Substitutions in a Nanobody Designed against TnpV

The target was the TnpV protein of Bacillota.

Target sequence: MKQAVELNYKERDWIMYPDIQNSNSREADETPLGKYGQMALSYLKEYHPHRYTYLLMEGELLPTMHRVNEEAHNYLNTIMEQMLKNDPISDPSDTYRSYQHRMQLMATAEEITLAEIVYKPR

Starting nanobody, numbered sequentially along the chain: QVQLQESGGGLVQAGDSLRLSCAASGRPVTAYTVGWFRQAPGKEREFVAASGGDTYYADSVKGRFTISRNNAKNTVYLQMNSLKPEDTAVYYCVAKLYLGPEALARPEEYAYWGQGTQVTVSS

A model of the two together, with the target as the first chain:
Amino acid sequence: MKQAVELNYKERDWIMYPDIQNSNSREADETPLGKYGQMALSYLKEYHPHRYTYLLMEGELLPTMHRVNEEAHNYLNTIMEQMLKNDPISDPSDTYRSYQHRMQLMATAEEITLAEIVYKPR
Amino acid sequence: QVQLQESGGGLVQAGDSLRLSCAASGRPVTAYTVGWFRQAPGKEREFVAASGGDTYYADSVKGRFTISRNNAKNTVYLQMNSLKPEDTAVYYCVAKLYLGPEALARPEEYAYWGQGTQVTVSS
């Protein structure tokens, strides 16, 4: 009855001062960023700290890094598809050589994706 | 970044054949749609051919020109047969990383351009 008023002050004090959010999206704060999202975050923080701070203060940092991760995966898949059409696997039954071929193409596609999508000021 | 260098241009007579080469450096051509544009004096740049998974040709050259690749040499070729005086132009090698199925004929869609090689076909 009257004891609820006193408990509510301290709990309200902690609850009523919501944490400053890192983003405008609760889902973005709770979802793992992904490989390219993490790389983009580290890149922006190290090489473009004013952009990093601006996005953080606007609540757009993590949502932006999630978009970079999605864009990077889509870009990578598109480049891989084109590269495999331009440089097909010579013997699909040779599993080891097929794997080596895909890995070599993937390395190039990733290098391009990092340069074009991930390592960009946002 | 990919750099493109054309070669193989020259002066030939109508009916002759000529092969243009586009040597790429910096990145493998397998990652790109690579093609050719041409520009005659006083005219706008005109799409000729492109290779990117499939091959594509302008109507004016279809059946006479063939685009091909040698991935080991990082080079794209344009074989030009049955040349006509109307084929006289500066030929540019062009490249882009990704395109939707549209816009192959639009020069502004290509981020990388060679310096060009002159092809002159006398009658």

All structures and effects on binding described here were computed, and none was checked by experiment.

1. R27V, A31L and Y32R, made in CDR1 of the starting design (the initial template), were predicted to weaken binding greatly. The variant could not be docked reliably. In the template, R27 formed a salt bridge with target E116, A31 lay against target M83, and the backbones of A31 and Y32 hydrogen-bonded to target Q82 and N86, respectively.

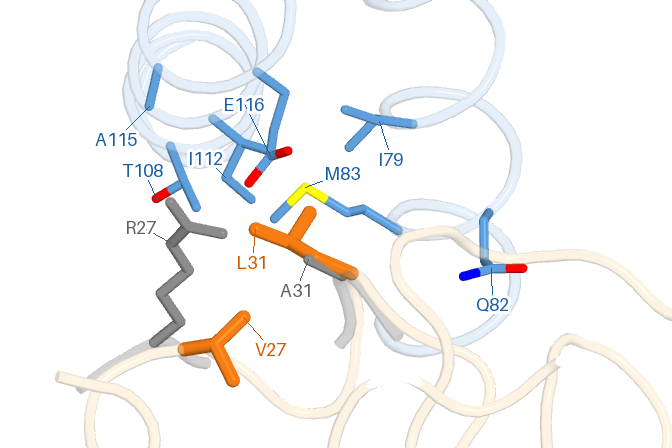
A31L and R27V overlaid on the template's pose near target Q82, M83 and E116, with old side chains gray, new ones orange and target residues blue. Only one of the repeated predictions is pictured each time, with dashes for its possible hydrogen bonds; a bond that most other predictions lack is treated as absent in the text.

2. With T30S and T33P in CDR1 and L97V in CDR3, computed binding fell sharply, and no dependable pose emerged. T30 had rested on target N86 and D87, and L97 on target I112 and E116. Proline lacks the hydroxyl with which T33 could hydrogen-bond to target Q82, one possible cause.

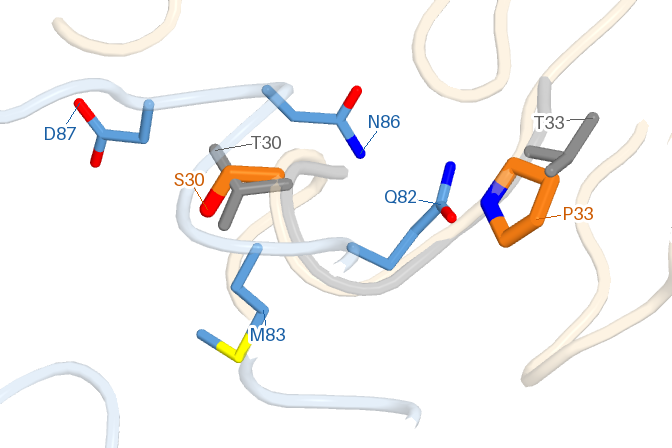
T30S and T33P beside target Q82, N86 and D87.

3. The CDR1 substitutions P28S, A31V and T33V made the modelled interface deteriorate severely, leaving the pose uncertain. P28 had touched target T108. Valine resembles threonine in shape but cannot reproduce its side-chain hydrogen bonding, and at position 31 it may have crowded target M83.

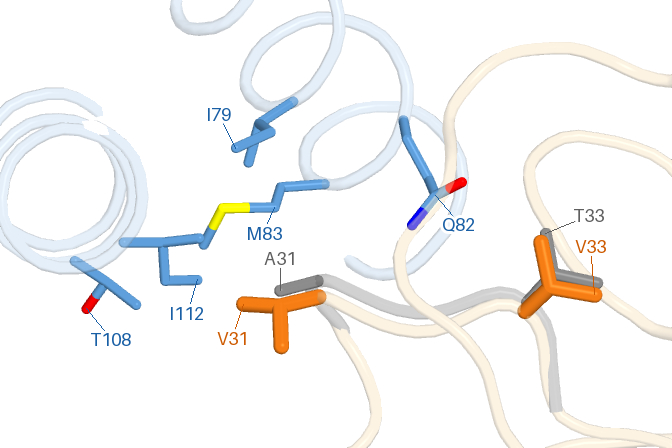
A31V and T33V beside target Q82 and M83.

4. Combining P28E and Y32S with G53S in CDR2 was predicted to weaken binding substantially. No convincing complex formed. Both Y32 and G53 had bonded to target N86 through their backbones, so removing a ring or replacing a flexible glycine may have disturbed the loop shapes required.

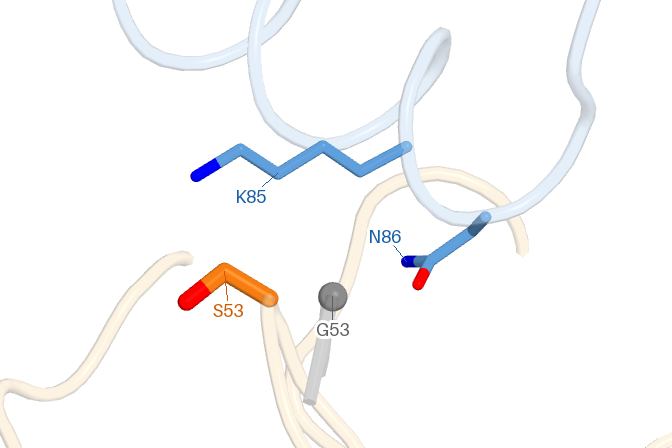
G53S overlaid on the template's pose near target K85 and N86.

5. Computed binding dropped steeply with A31L, G53D and the CDR3 substitution Y98H. The new contacts could not be established. Small residues near target M83 and N86 had been enlarged, and the tyrosine lying on target T78 had become a smaller, more polar histidine.

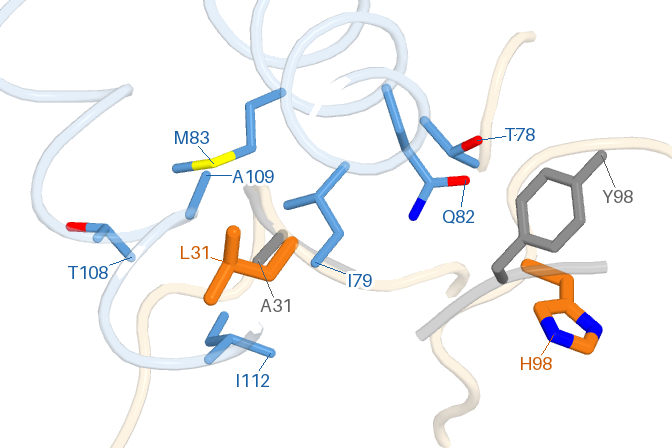
A31L and Y98H overlaid on the template's pose near target T78, Q82 and M83.

6. V34I in CDR1, with Y98F and A105S in CDR3, left predicted binding essentially unchanged, and the template was retained. Binder positions 34 and 105 made no lasting target contact before or after. F98 stayed on target T78 and also reached Y75, suggesting that the tyrosine hydroxyl was dispensable.

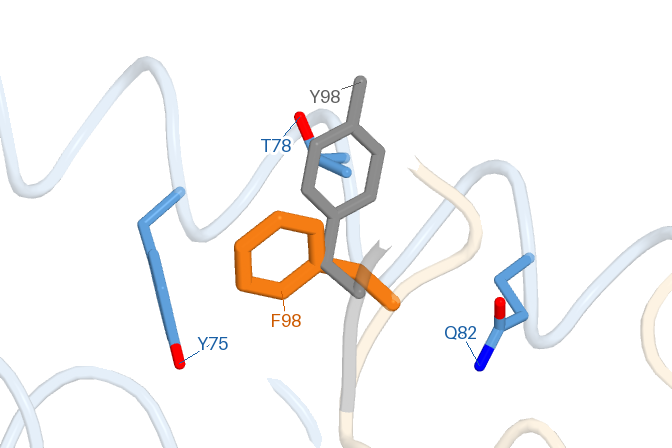
Y98F beside target Y75, T78 and Q82.

7. The modelled interface deteriorated with R27Y, T30F and the CDR3 substitution K96T. F30 added packing against target M83 and L105, but the uncharged Y27, lying on target E111 and I112, gave up the salt bridge to E116. Position 96 lost a faint contact with target Q82. The extra hydrophobic packing apparently did not compensate.

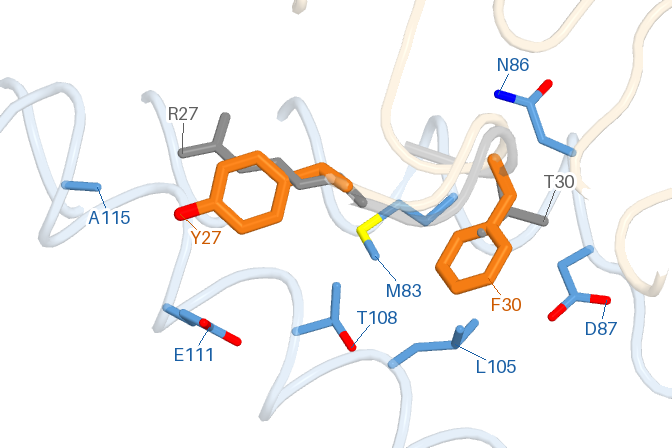
T30F and R27Y beside target M83, L105 and E111.

8. T30I, Y32L and Y98H were predicted to weaken binding considerably. No trustworthy pose was found. The variant gave up the tyrosines at both position 32, beside target N86, and position 98, beside target T78; either loss could have mattered.

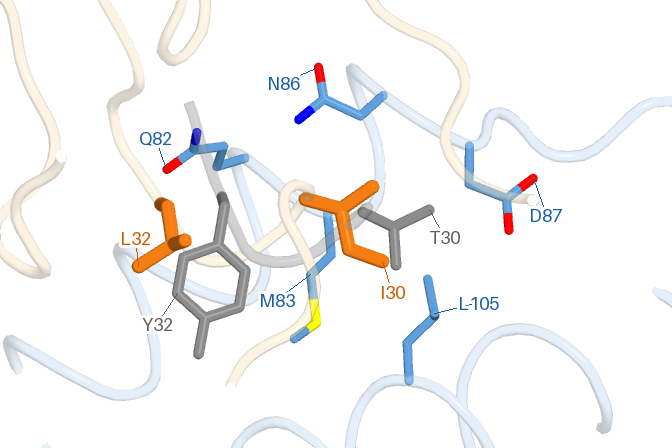
T30I and Y32L beside target M83, N86 and D87.

9. Placing K96H, L97R and Y112R in CDR3 sent computed binding far down, without a settled pose. K96 and binder Y112 had only grazed the target, whereas L97 had packed against target I112 and E116. Offering arginines near that glutamate did not, evidently, secure a favorable pairing.

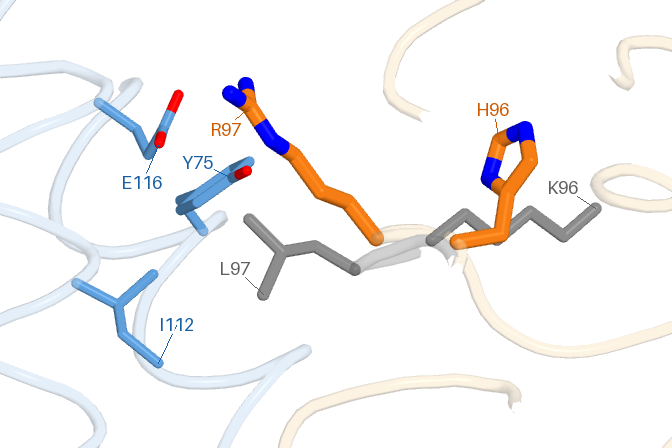
L97R and K96H overlaid on the template's pose near target I112 and E116.

10. A large deterioration of the modelled interface followed A31N, Y32S and Y98I. The binder's placement was unresolved. Asparagine brought a polar group to the position facing hydrophobic target M83, while aromatic rings disappeared from both CDR1 and CDR3.

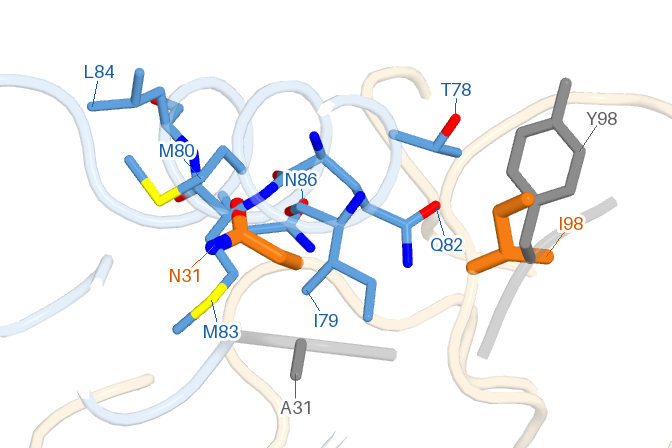
A31N and Y98I overlaid on the template's pose near target T78, Q82 and M83.

11. Computed binding went down with V29T and T33F in CDR1 and G52R in CDR2. V29 and G52 had only brushed target N86. R52 now lay against target Q82, but T29 and F33 made no persistent contact. Loss of the hydrogen bond from T33 to Q82 plausibly contributed.

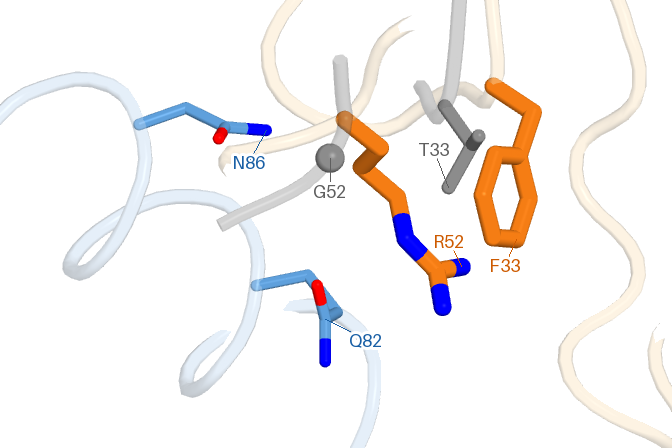
G52R and T33F beside target Q82 and N86.

12. T30P, G53L and Y98I were predicted to weaken binding. P30 preserved the threonine's contacts, but L53 exchanged a backbone bond to target N86 for packing on Q82, and I98 barely reached the target. The backbone bonds of binder A31 and Y32 also disappeared. A new bond from framework R69 to N86, packing of binder L99 on target Y75, and a switch of R27's salt bridge to target E111 seemed insufficient compensation.

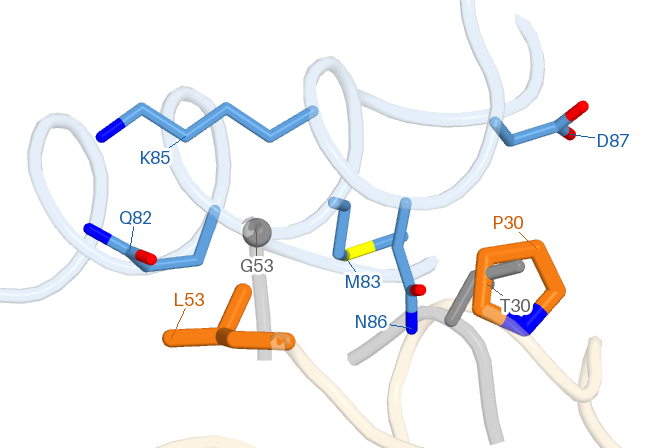
T30P and G53L beside target Q82, N86 and D87.

13. With T30L, T33I and L97Y, the modelled interface deteriorated markedly and the pose was indeterminate. Isoleucine removed the hydroxyl facing target Q82, while larger side chains replaced those adjoining target D87 and I112. Their separate effects could not be distinguished.

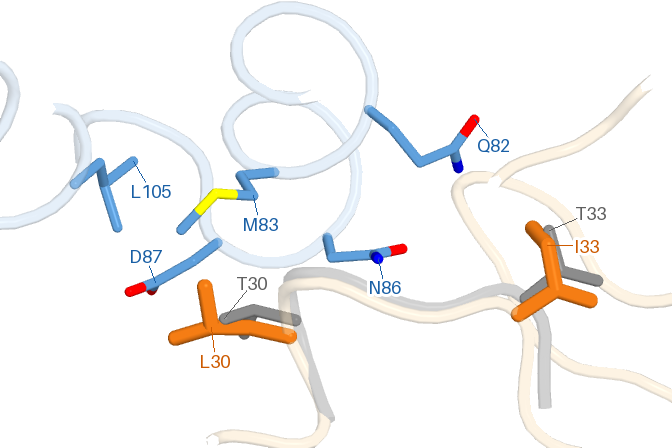
T30L and T33I beside target Q82, N86 and D87.

14. P28L, T30I and Y112R made little difference to computed binding, so the template stood. L28 only skimmed target T108, and binder R112 had no stable contact. I30 packed on target M83 and D87 and kept the backbone bond to N86. T30I and Y112R were thus tolerated here, suggesting that the losses in variants 8 and 9 involved their companion substitutions.

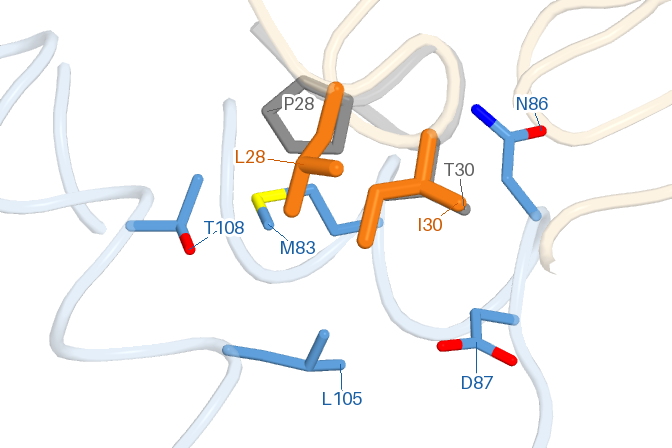
T30I and P28L beside target M83, D87 and T108.

15. The CDR1 substitutions V29M, A31W and T33N lowered computed binding. W31 extended from target M83 to T108 and I112, N33 kept the bond to target Q82, and M29 made no steady contact. Binder D54 gained a salt bridge with target K85, but R27 and P28 lost their contacts, perhaps displaced by the bulky tryptophan.

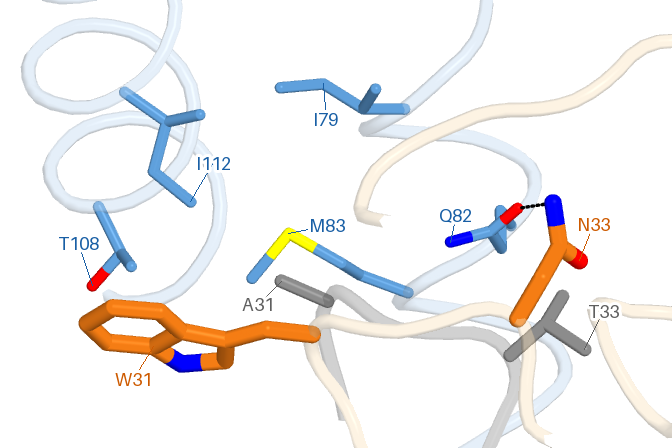
A31W and T33N beside target Q82, M83, T108 and I112.

16. T30K, G52A and Y98F were predicted to strengthen binding, and this variant became the template. K30 kept the backbone bond to target N86, packed against M83 and L105, and formed a salt bridge with D87. Lysine's long hydrocarbon stem and charged tip plausibly suited this mixed surface. A52, like glycine, only grazed N86, while F98 lay against target Y75, T78 and I79. Because Y98F had appeared in the neutral variant 6, K30 was an appealing explanation, although no variant isolated it.

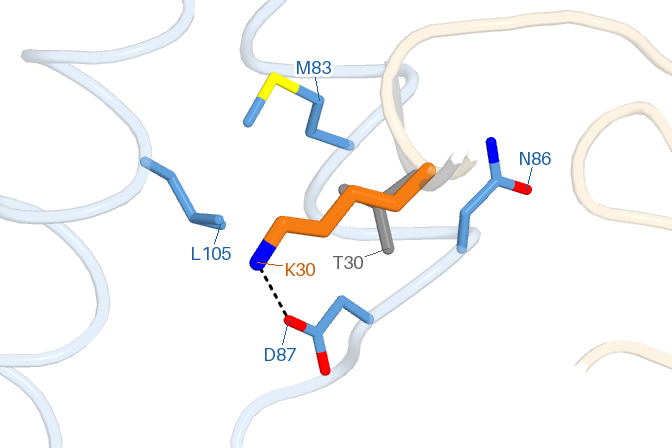
T30K beside target M83, N86, D87 and L105.

17. Y32S, G53T and L97N reduced computed binding drastically relative to the new template. No credible pose remained. L97 had packed on target I112 and E116 and bonded through its backbone to Q82. As in variant 4, both backbone partners of target N86 at positions 32 and 53 had been altered.

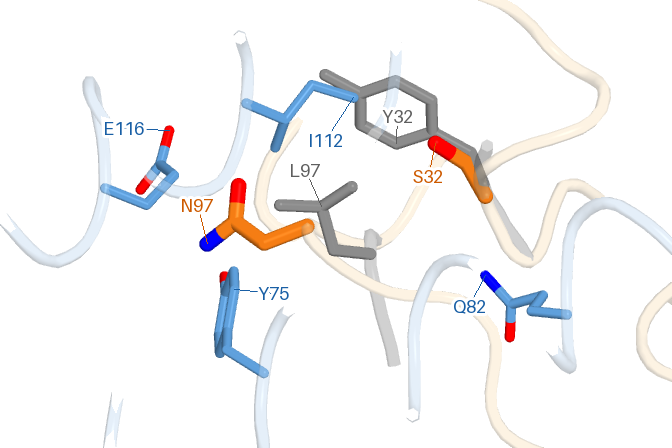
L97N and Y32S overlaid on the template's pose near target Q82, I112 and E116.

18. The modelled interface improved with Y32W, L97E and the CDR2 substitution S51M, and all were carried forward. W32 kept the backbone bond to target N86, M51 barely met N86, as serine had, and E97 only skirted target M83, T108 and I112. The pose shifted: binder A31 gained a backbone bond to N86, D54 paired with target K85, and F98 packed on target Q82. Meanwhile, R27 left target I112, P28 left T108, and K30 lost its bond to N86. The gain may have come from this repositioning, which could not be assigned to one substitution.

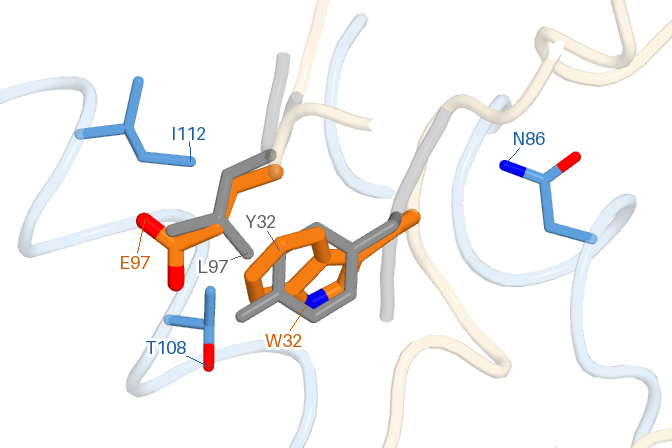
L97E and Y32W near target N86, T108 and I112, with the previous binder overlaid on the new pose.

Variant 18 was the best design overall, with a confidently modelled interface and far stronger predicted binding than the start. It carried T30K, Y32W, S51M, G52A, L97E and Y98F.

Final sequence: QVQLQESGGGLVQAGDSLRLSCAASGRPVKAWTVGWFRQAPGKEREFVAAMAGDTYYADSVKGRFTISRNNAKNTVYLQMNSLKPEDTAVYYCVAKEFLGPEALARPEEYAYWGQGTQVTVSS

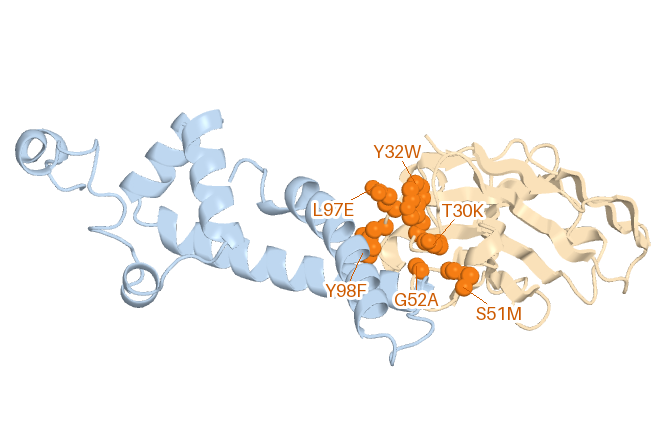
The final complex, with the target pale blue, the binder pale orange and side chains differing from the start shown as orange spheres.

The predictions favored a binder centered on target residues Q82 to D87. Target N86 was held by the backbones of binder A31, W32 and G53 and by framework N71, which also bonded to D87. Target Q82 hydrogen-bonded to binder T33 and the backbone of L99, with A52 packed alongside. Acidic binder D54 complemented target K85, while K30 rested on D87, although their salt bridge was not evident in the final pose.

The preferred side chains were a small alanine at 31 against target M83, a large aromatic at 32, threonine at 33, glycine at 53, and phenylalanine at 98 against target Y75, I79 and Q82. Packing on target T108 and I112 appeared dispensable once the pose shifted.

The predictions argued against enlarging binder residues 31 or 53, removing the aromatic ring at 32, replacing T33, or putting histidine or isoleucine at 98. Since substitutions were always made in groups, these preferences remained inferences from recurring patterns.